# How a minibinder meets a NUDIX hydrolase

The starting design is a 92-residue minibinder that lays its first strand alongside a strand of its target, a NUDIX hydrolase from Bacillaceae, and rests its second helix across the neighbouring surface. All structures and effects on binding described here are computed by a predictive model, not measured.

Target sequence: MVANNNGTKVLTDAHGRTYLSVEENESVVVLAKDGEDFILINQYRKPVDSYIVQLPGGGVEKGEDLPEAAKRELIEETGFECGEVHYLGKMLAAPWLCDEVTHVFFTEEVLERKDQQLEAHETIEVLRISVDECLENIKNSNFNDPELCYGVLQAKLQGYISS

Starting binder sequence: IINLEFDSEELVRKFLKAYIEKFKERMGEPVKVRVEGNRVFLDDDYVITVNGLKMVIDAPEGASKQTIENLQYIVSRAGELINEIRDREARQ

Predicted starting complex, target first:
């Protein structure tokens, strides 16, 4: 869950362009592989008026350890606990505008599912999608969320998944 | 519940104008706009408060996570709109 933003600075660079500097500008997402399947979420996103398949994740709380934030968001959004998480890298979604950073984690130690801990107004569907099906959907642009695509690419490049 | 700080009053005015434009685009038309002192009310429930170089964007009480995310999106689009306008003017 992205908490209420306590502060954003709206600034002008030396060339007159506007940019945003966000307090608590860090988020986490986690690519969880359970056997041959990824654990993904499907959620309605109003800005694009569509259901978008994404990695589970959310904002990092002030002072929160990044790997623990990733595990927490996985439980909250999917109900799955996990063991060790591995850092895949950081993603910059809109560096021409803001300094927001998404830290991407991977785990293949998916454990027993528990109840989701969604906020009252959230509707998140948990999906199990095979690695091959996920790759095909990325290839065909049916899955086009940059965090999902970045995470899968990094997992492939770093040897956590094959294709 | 979104707190913004600006580096100039000119930027505050540009951003306020851009934000309202993107708010109308995103939240549908018509949107009622009412100004009382340093506050701007959009559809009575969305309040923008301007104090010098600071701006506070409030959602209605009890607003959903989706509504708050929409407001954050509008903030980003307002920032982009300012740059788009600047780019168009530079091409004249």

Binder N3, E5 and D7 form backbone hydrogen bonds with the target strand at T8 and V10, while binder L4, F6, L11 and F15 gather around target V10. Along helix 2, binder E69 makes a salt bridge with target R45, binder E80 lies against target L97, and binder N83 and R86 hold the target from H15 to T18. Binder R26 and Y73 both meet target P47.

Each variant is made from the running best, initially this design, and compared with it. Edits always refer to binder residues.

## The strand edge and helix 1

What does D7P do in the loop after strand 1? It is predicted to weaken binding greatly. Binder D7 shares a backbone hydrogen bond with target V10, touches target L11 and bonds to the backbone of target T12, whereas the variant cannot be placed reliably. Proline's rigid ring may bend the loop away from this whole stretch. The starting design stays.

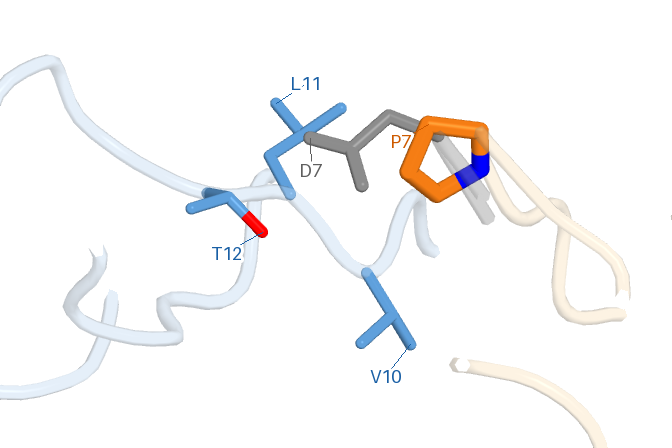
D7P beside target V10, L11 and T12, with the old side chain in gray, the new one in orange and target residues in blue. These views use one predicted model apiece and draw its polar contacts as dashes; a bond that most other predictions lack is treated as absent in the text.

How does I2N/R26F, in strand 1 and helix 1, fare? The pair is expected to hurt badly and is dropped. Binder I2 has no lasting target contact, and binder R26 leans on target P47. The variant's position is uncertain, so its contacts cannot explain the loss, and neither edit can be blamed alone.

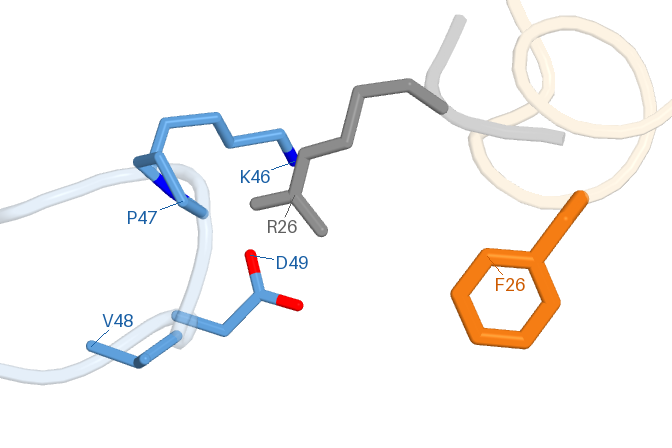
R26F near target K46, P47, V48 and D49, with the variant laid onto the earlier design's pose.

## Along helix 2

What follows from S76D, midway along helix 2? Binding is predicted to weaken, so serine stays. Binder S76 only grazes target L20 and L97, and no dependable arrangement emerges with aspartate. A plausible reading is that a short, negatively charged side chain suits this part of the surface poorly.

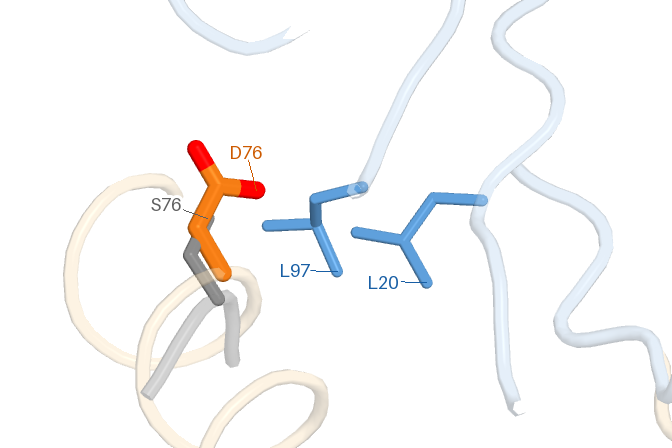
S76D with target L20 and L97.

What if two charges are reversed, as in E80K/R86E? This is expected to hurt severely, and the variant is set aside. Binder E80 rests on target L97, while binder R86 hydrogen-bonds to the backbone of target H15 and G16. Glutamate cannot donate hydrogen bonds as arginine does, which may matter, but the altered complex is unresolved and the edits are not separated.

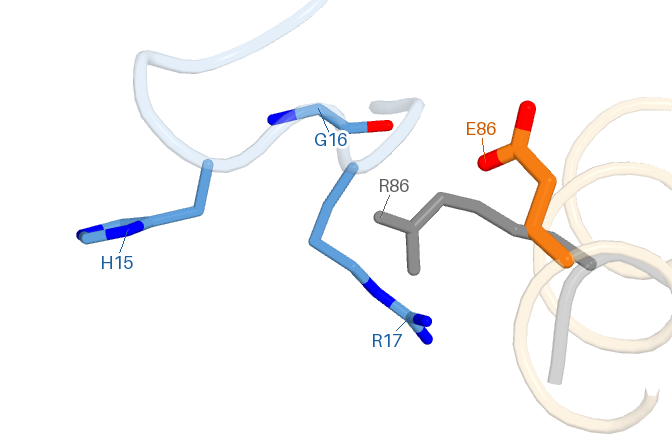
R86E with target H15, G16 and R17.

Does L11F/E80I, with an edit in each helix, help or hurt? It is predicted to weaken binding sharply, and neither edit is kept. Binder L11 sits against target V10 and L11, and binder E80 against target L97. Phenylalanine might crowd the first site, or branched isoleucine might fit the second poorly. Without a trustworthy structure, both remain guesses.

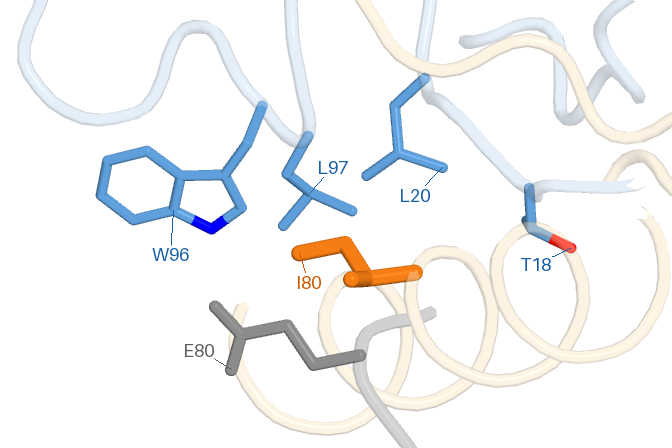
E80I near target T18, L20, W96 and L97, with the variant overlaid on the earlier design's pose.

And K65R/N83L, toward opposite ends of helix 2? A large weakening of binding is predicted, leaving the running best unchanged. Binder K65 only brushes target E77, whereas binder N83 lies against target R17 and T18 and bonds to the latter's backbone. Leucine has no polar group for such a bond. That makes N83L the likelier cause, though it is not tested alone and the new contacts are uncertain.

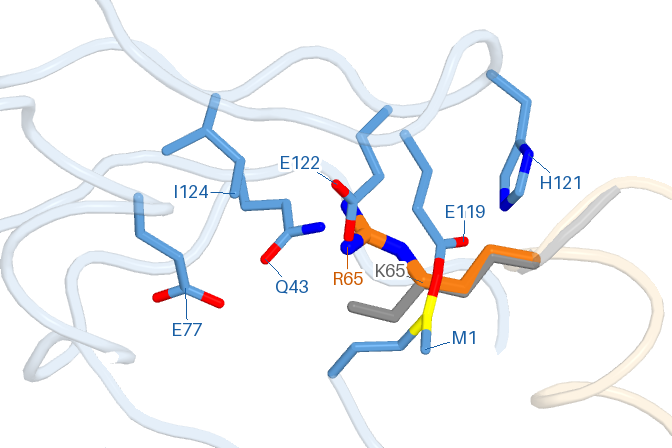
K65R near target Q43, E77, E119 and E122, with the variant set onto the earlier design's pose.

Where does I82H, late in helix 2, leave the design? It is expected to hurt, so isoleucine remains. Binder I82 makes only glancing contact with target T18, and the histidine variant has no clear placement. So slight a contact does little to explain the result; perhaps isoleucine supports the binder's own fold.

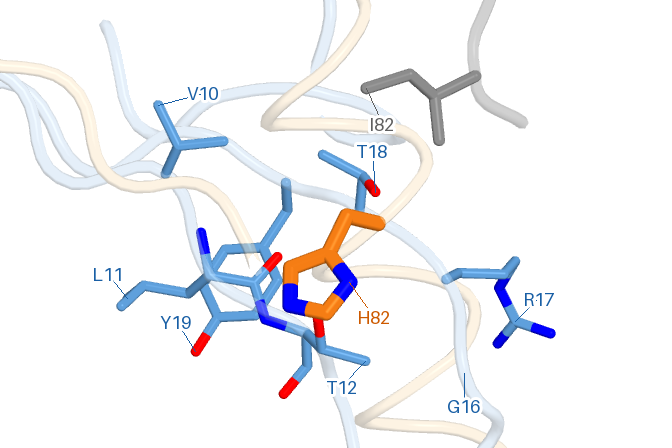
I82H near target V10 to T12 and G16 to Y19, with the variant laid onto the earlier design's pose.

What comes of G79V, about one turn earlier? It is predicted to strengthen binding and becomes the running best. Binder G79 scarcely reaches target T18 and L97, but valine settles against both and against target L20. The added side chain probably fills a space that glycine leaves empty.

The surrounding contacts shift too. Binder L11 gains target T18 and binder V75 gains target L20, while binder F15 loses target V10 and binder E80 loses target L97.

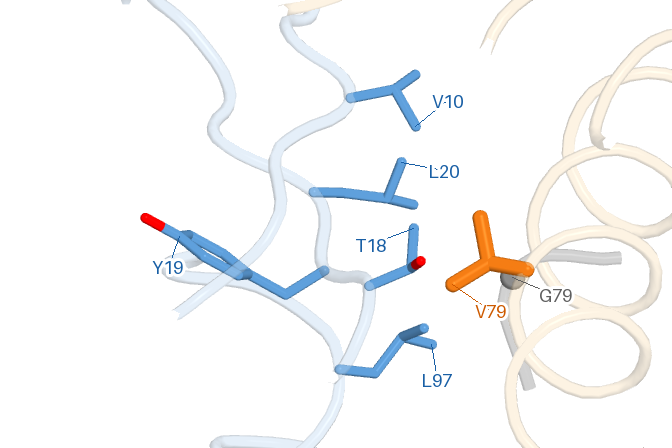
G79V among target V10, T18, Y19, L20 and L97.

With V79 in place, what does N83S/R86M do near the helix's end? It is expected to hurt greatly and is not carried forward. Binder N83 bonds to the backbone of target T18, and binder R86 to that of target H15 and G16, although it lies close to the like charge of target R17. Methionine would remove that repulsion but cannot donate those bonds, and serine may be too short to replace asparagine. The variant cannot be positioned with confidence, so this is inference.

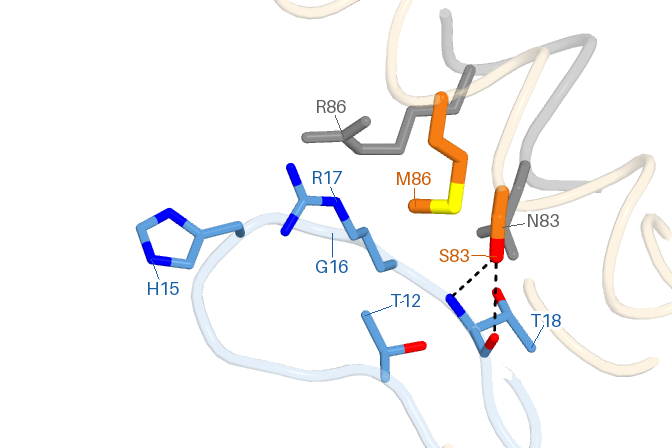
N83S and R86M with target T12, H15, G16, R17 and T18.

How does S76L compare in the middle of the helix? Predicted binding is about the same, and the running best keeps serine. Leucine rests against target V2 and L97, where serine only skims target L20 and L97. Meanwhile, binder V75 trades target L20 for target A3. The new nonpolar contacts seem to rearrange the interface with no net benefit.

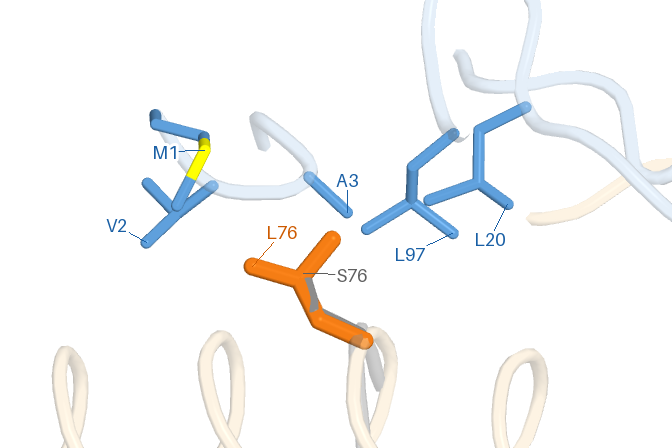
S76L with target M1, V2, A3, L20 and L97.

## The binder's N-terminal segment and the flanks of the site

What happens with I1G/R26F, at the chain's start and in helix 1? The pair is expected to help, and both edits join the running best. Binder I1 lightly touches target A3, while glycine has no steady partner. Binder R26, by now only brushing target K46 and P47, gives way to a ring that lies against target K46, plausibly along its hydrocarbon stem.

Elsewhere, binder K65 gains a salt bridge with target E77, binder Y73 regains target P47, and binder Q66 exchanges contact with target K46 for a bond to the backbone of target Y44. Neither edit earns sole credit. The contrast with I2N/R26F suggests that the earlier loss comes from I2N or depends on the surrounding sequence.

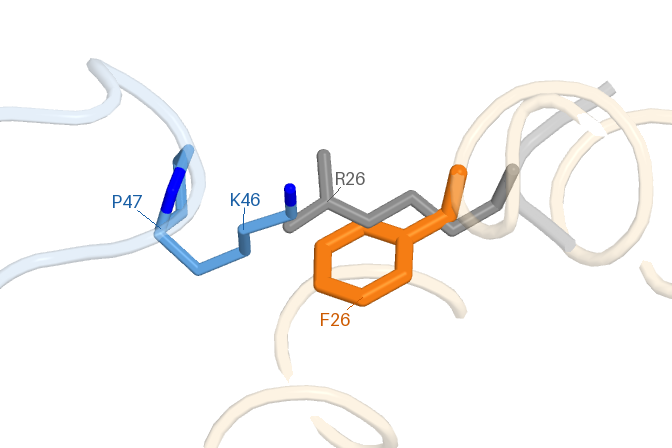
R26F beside target K46 and P47.

What is the effect of N83P, late in helix 2? Binding is predicted to weaken drastically, so asparagine stays. Binder N83 touches target R17 and T18 and bonds to the backbone of the latter, while the proline variant finds no convincing position. Proline cannot donate that bond and may also distort the helix. Every variant replacing N83 so far fares much worse, consistent with a need for its amide.

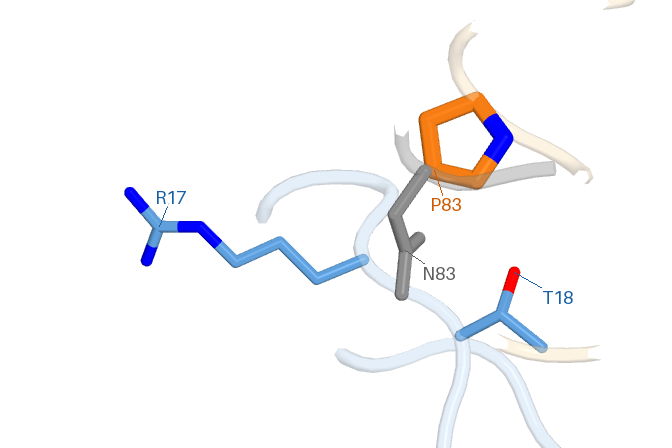
N83P with target R17 and T18.

How about L4R/R86G, in strand 1 and helix 2? These edits are expected to hurt heavily and are discarded. Binder L4 nestles against target T8 and V10, where a charge may be unwelcome. Glycine, in turn, removes the binder side chain that reaches target H15 and G16. Either change could be responsible, and no reliable complex is available to distinguish them.

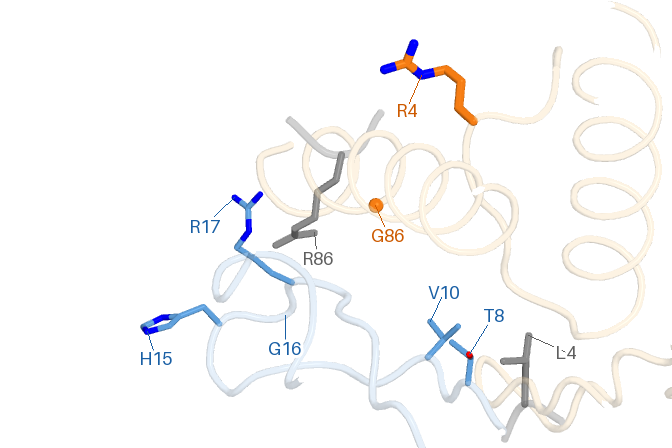
L4R and R86G with target T8, V10, H15, G16 and R17.

What does D7E bring to the loop after strand 1? It is expected to make little difference, and aspartate is retained. Glutamate keeps the contact with target L11 and the bond to the backbone of target T12, adding close contact and another hydrogen bond with that threonine. However, the backbone bond to target V10 disappears, and binder L11 loses target T18. Gains and losses may cancel, which suggests that proline's problem here goes beyond one missing bond.

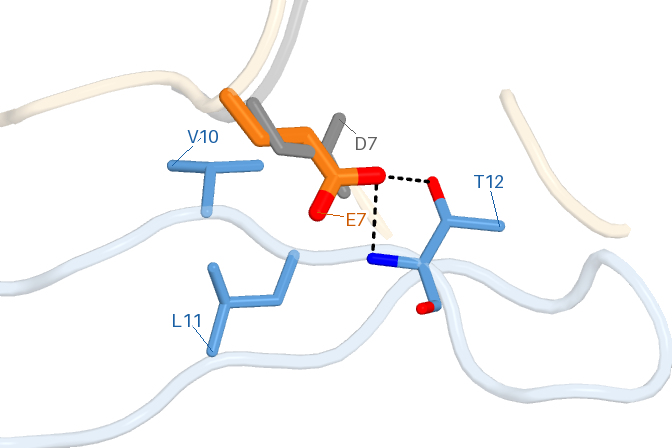
D7E beside target V10, L11 and T12.

## The middle of helix 2 and the paired strand

What results from D44E/S76K, in a loop and helix 2? The variant is predicted to strengthen binding and becomes the running best. Binder position 44 has no steady target contact with either residue. Binder K76 goes beyond serine's light touch, lying along target L97 and forming a salt bridge with target E100, while binder E80 recovers target L97.

Lysine is the likelier contributor, though the pair does not isolate it. The nearby target glutamate would fit all the results at binder position 76, where aspartate is disfavored, leucine changes little and lysine accompanies a gain.

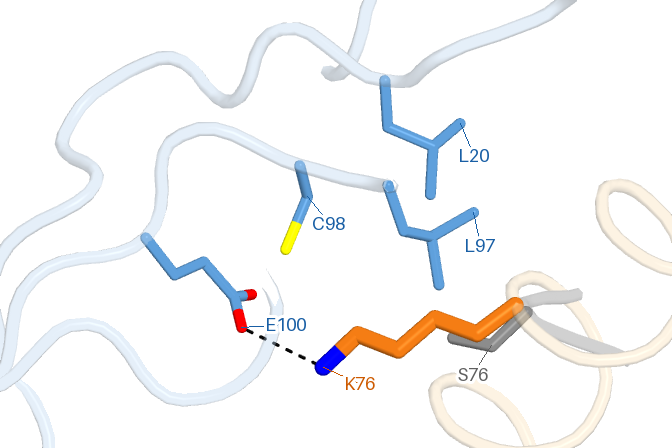
S76K with target L20, L97, C98 and E100.

How does the design respond to E5N, within strand 1? A steep weakening of binding is predicted, so glutamate stays. Binder E5 pairs with target T8 and V10 through its backbone, which asparagine could in principle also do, yet the variant has no dependable placement. The contacts do not explain this, though asparagine's low preference for strands may play a part.

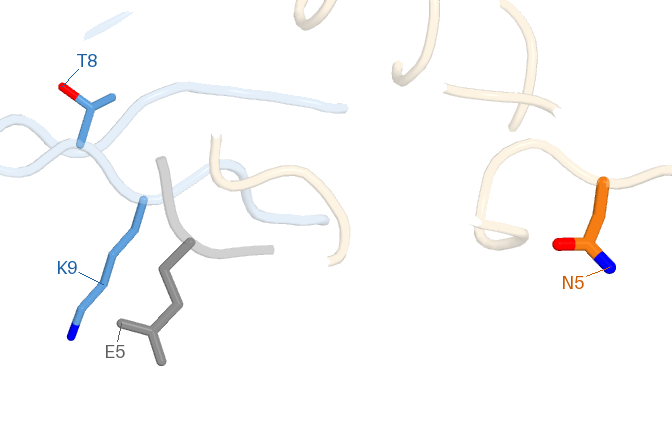
E5N near target T8 and K9, with the variant overlaid on the earlier design's pose.

What about G1M/V79T, at the chain's start and in helix 2? Predicted binding hardly changes, and neither edit is adopted. Binder M1 just reaches target N5, where glycine has no steady contact. Binder T79 meets target T18, L20 and L97 as valine does. The two side chains have similar branched shapes, so filling this space may matter more than being wholly nonpolar.

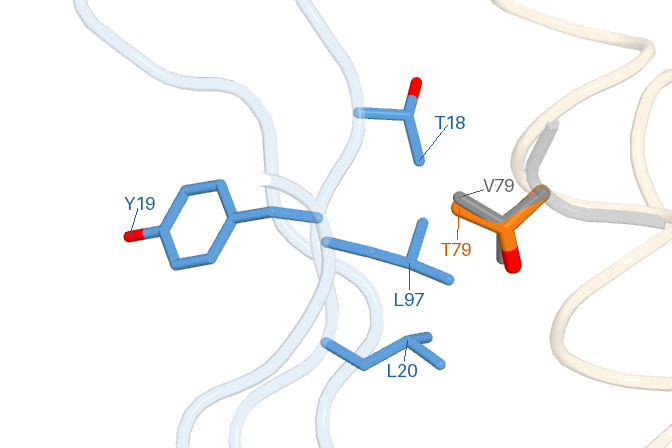
V79T among target T18, Y19, L20 and L97.

## The whole interface

The best design overall carries I1G/R26F/D44E/S76K/G79V. It is predicted to bind far more strongly than the start, and its interface is modelled with confidence.

Final binder sequence: GINLEFDSEELVRKFLKAYIEKFKEFMGEPVKVRVEGNRVFLDEDYVITVNGLKMVIDAPEGASKQTIENLQYIVKRAVELINEIRDREARQ

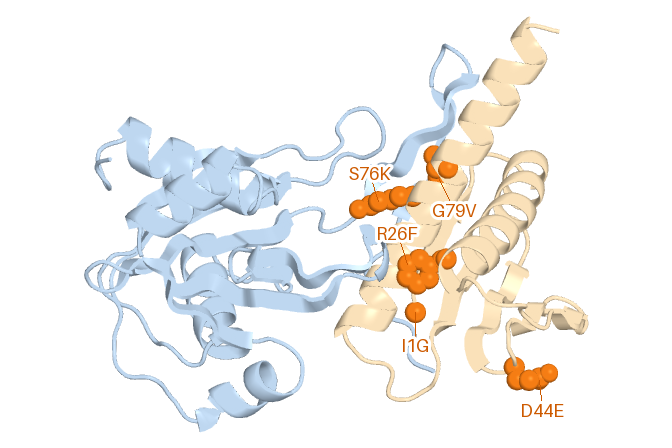
The final complex, with the target in pale blue, the binder in pale orange and side chains that differ from the start as orange spheres.

The predictions favor a binder whose N3, E5 and D7 pair with the backbone of the target strand at T8 and V10, with nonpolar binder L4, F6 and L11 around target V10. Either acidic residue serves at binder position 7. On helix 2, they favor a small branched side chain, valine or threonine, at position 79 against target T18, L20 and L97, and a long positive one at position 76 that crosses target L97 to reach target E100. Hydrogen-bond donors at binder N83 and R86 hold the target backbone at H15, G16 and T18, beside a salt bridge from binder D87 to target R17.

On the other flank, the favored design sets the aromatic binder residues F26 and Y73 on the patch formed by target K46 and P47. It also matches charges, pairing binder K65 with target E73 and E77, and binder E69 with target R45.

The predictions argue against proline at binder position 7 or 83, asparagine at 5, aspartate at 76 and histidine at 82. They also discourage replacing binder I2, L4, L11 or R86, although that evidence comes only from paired edits.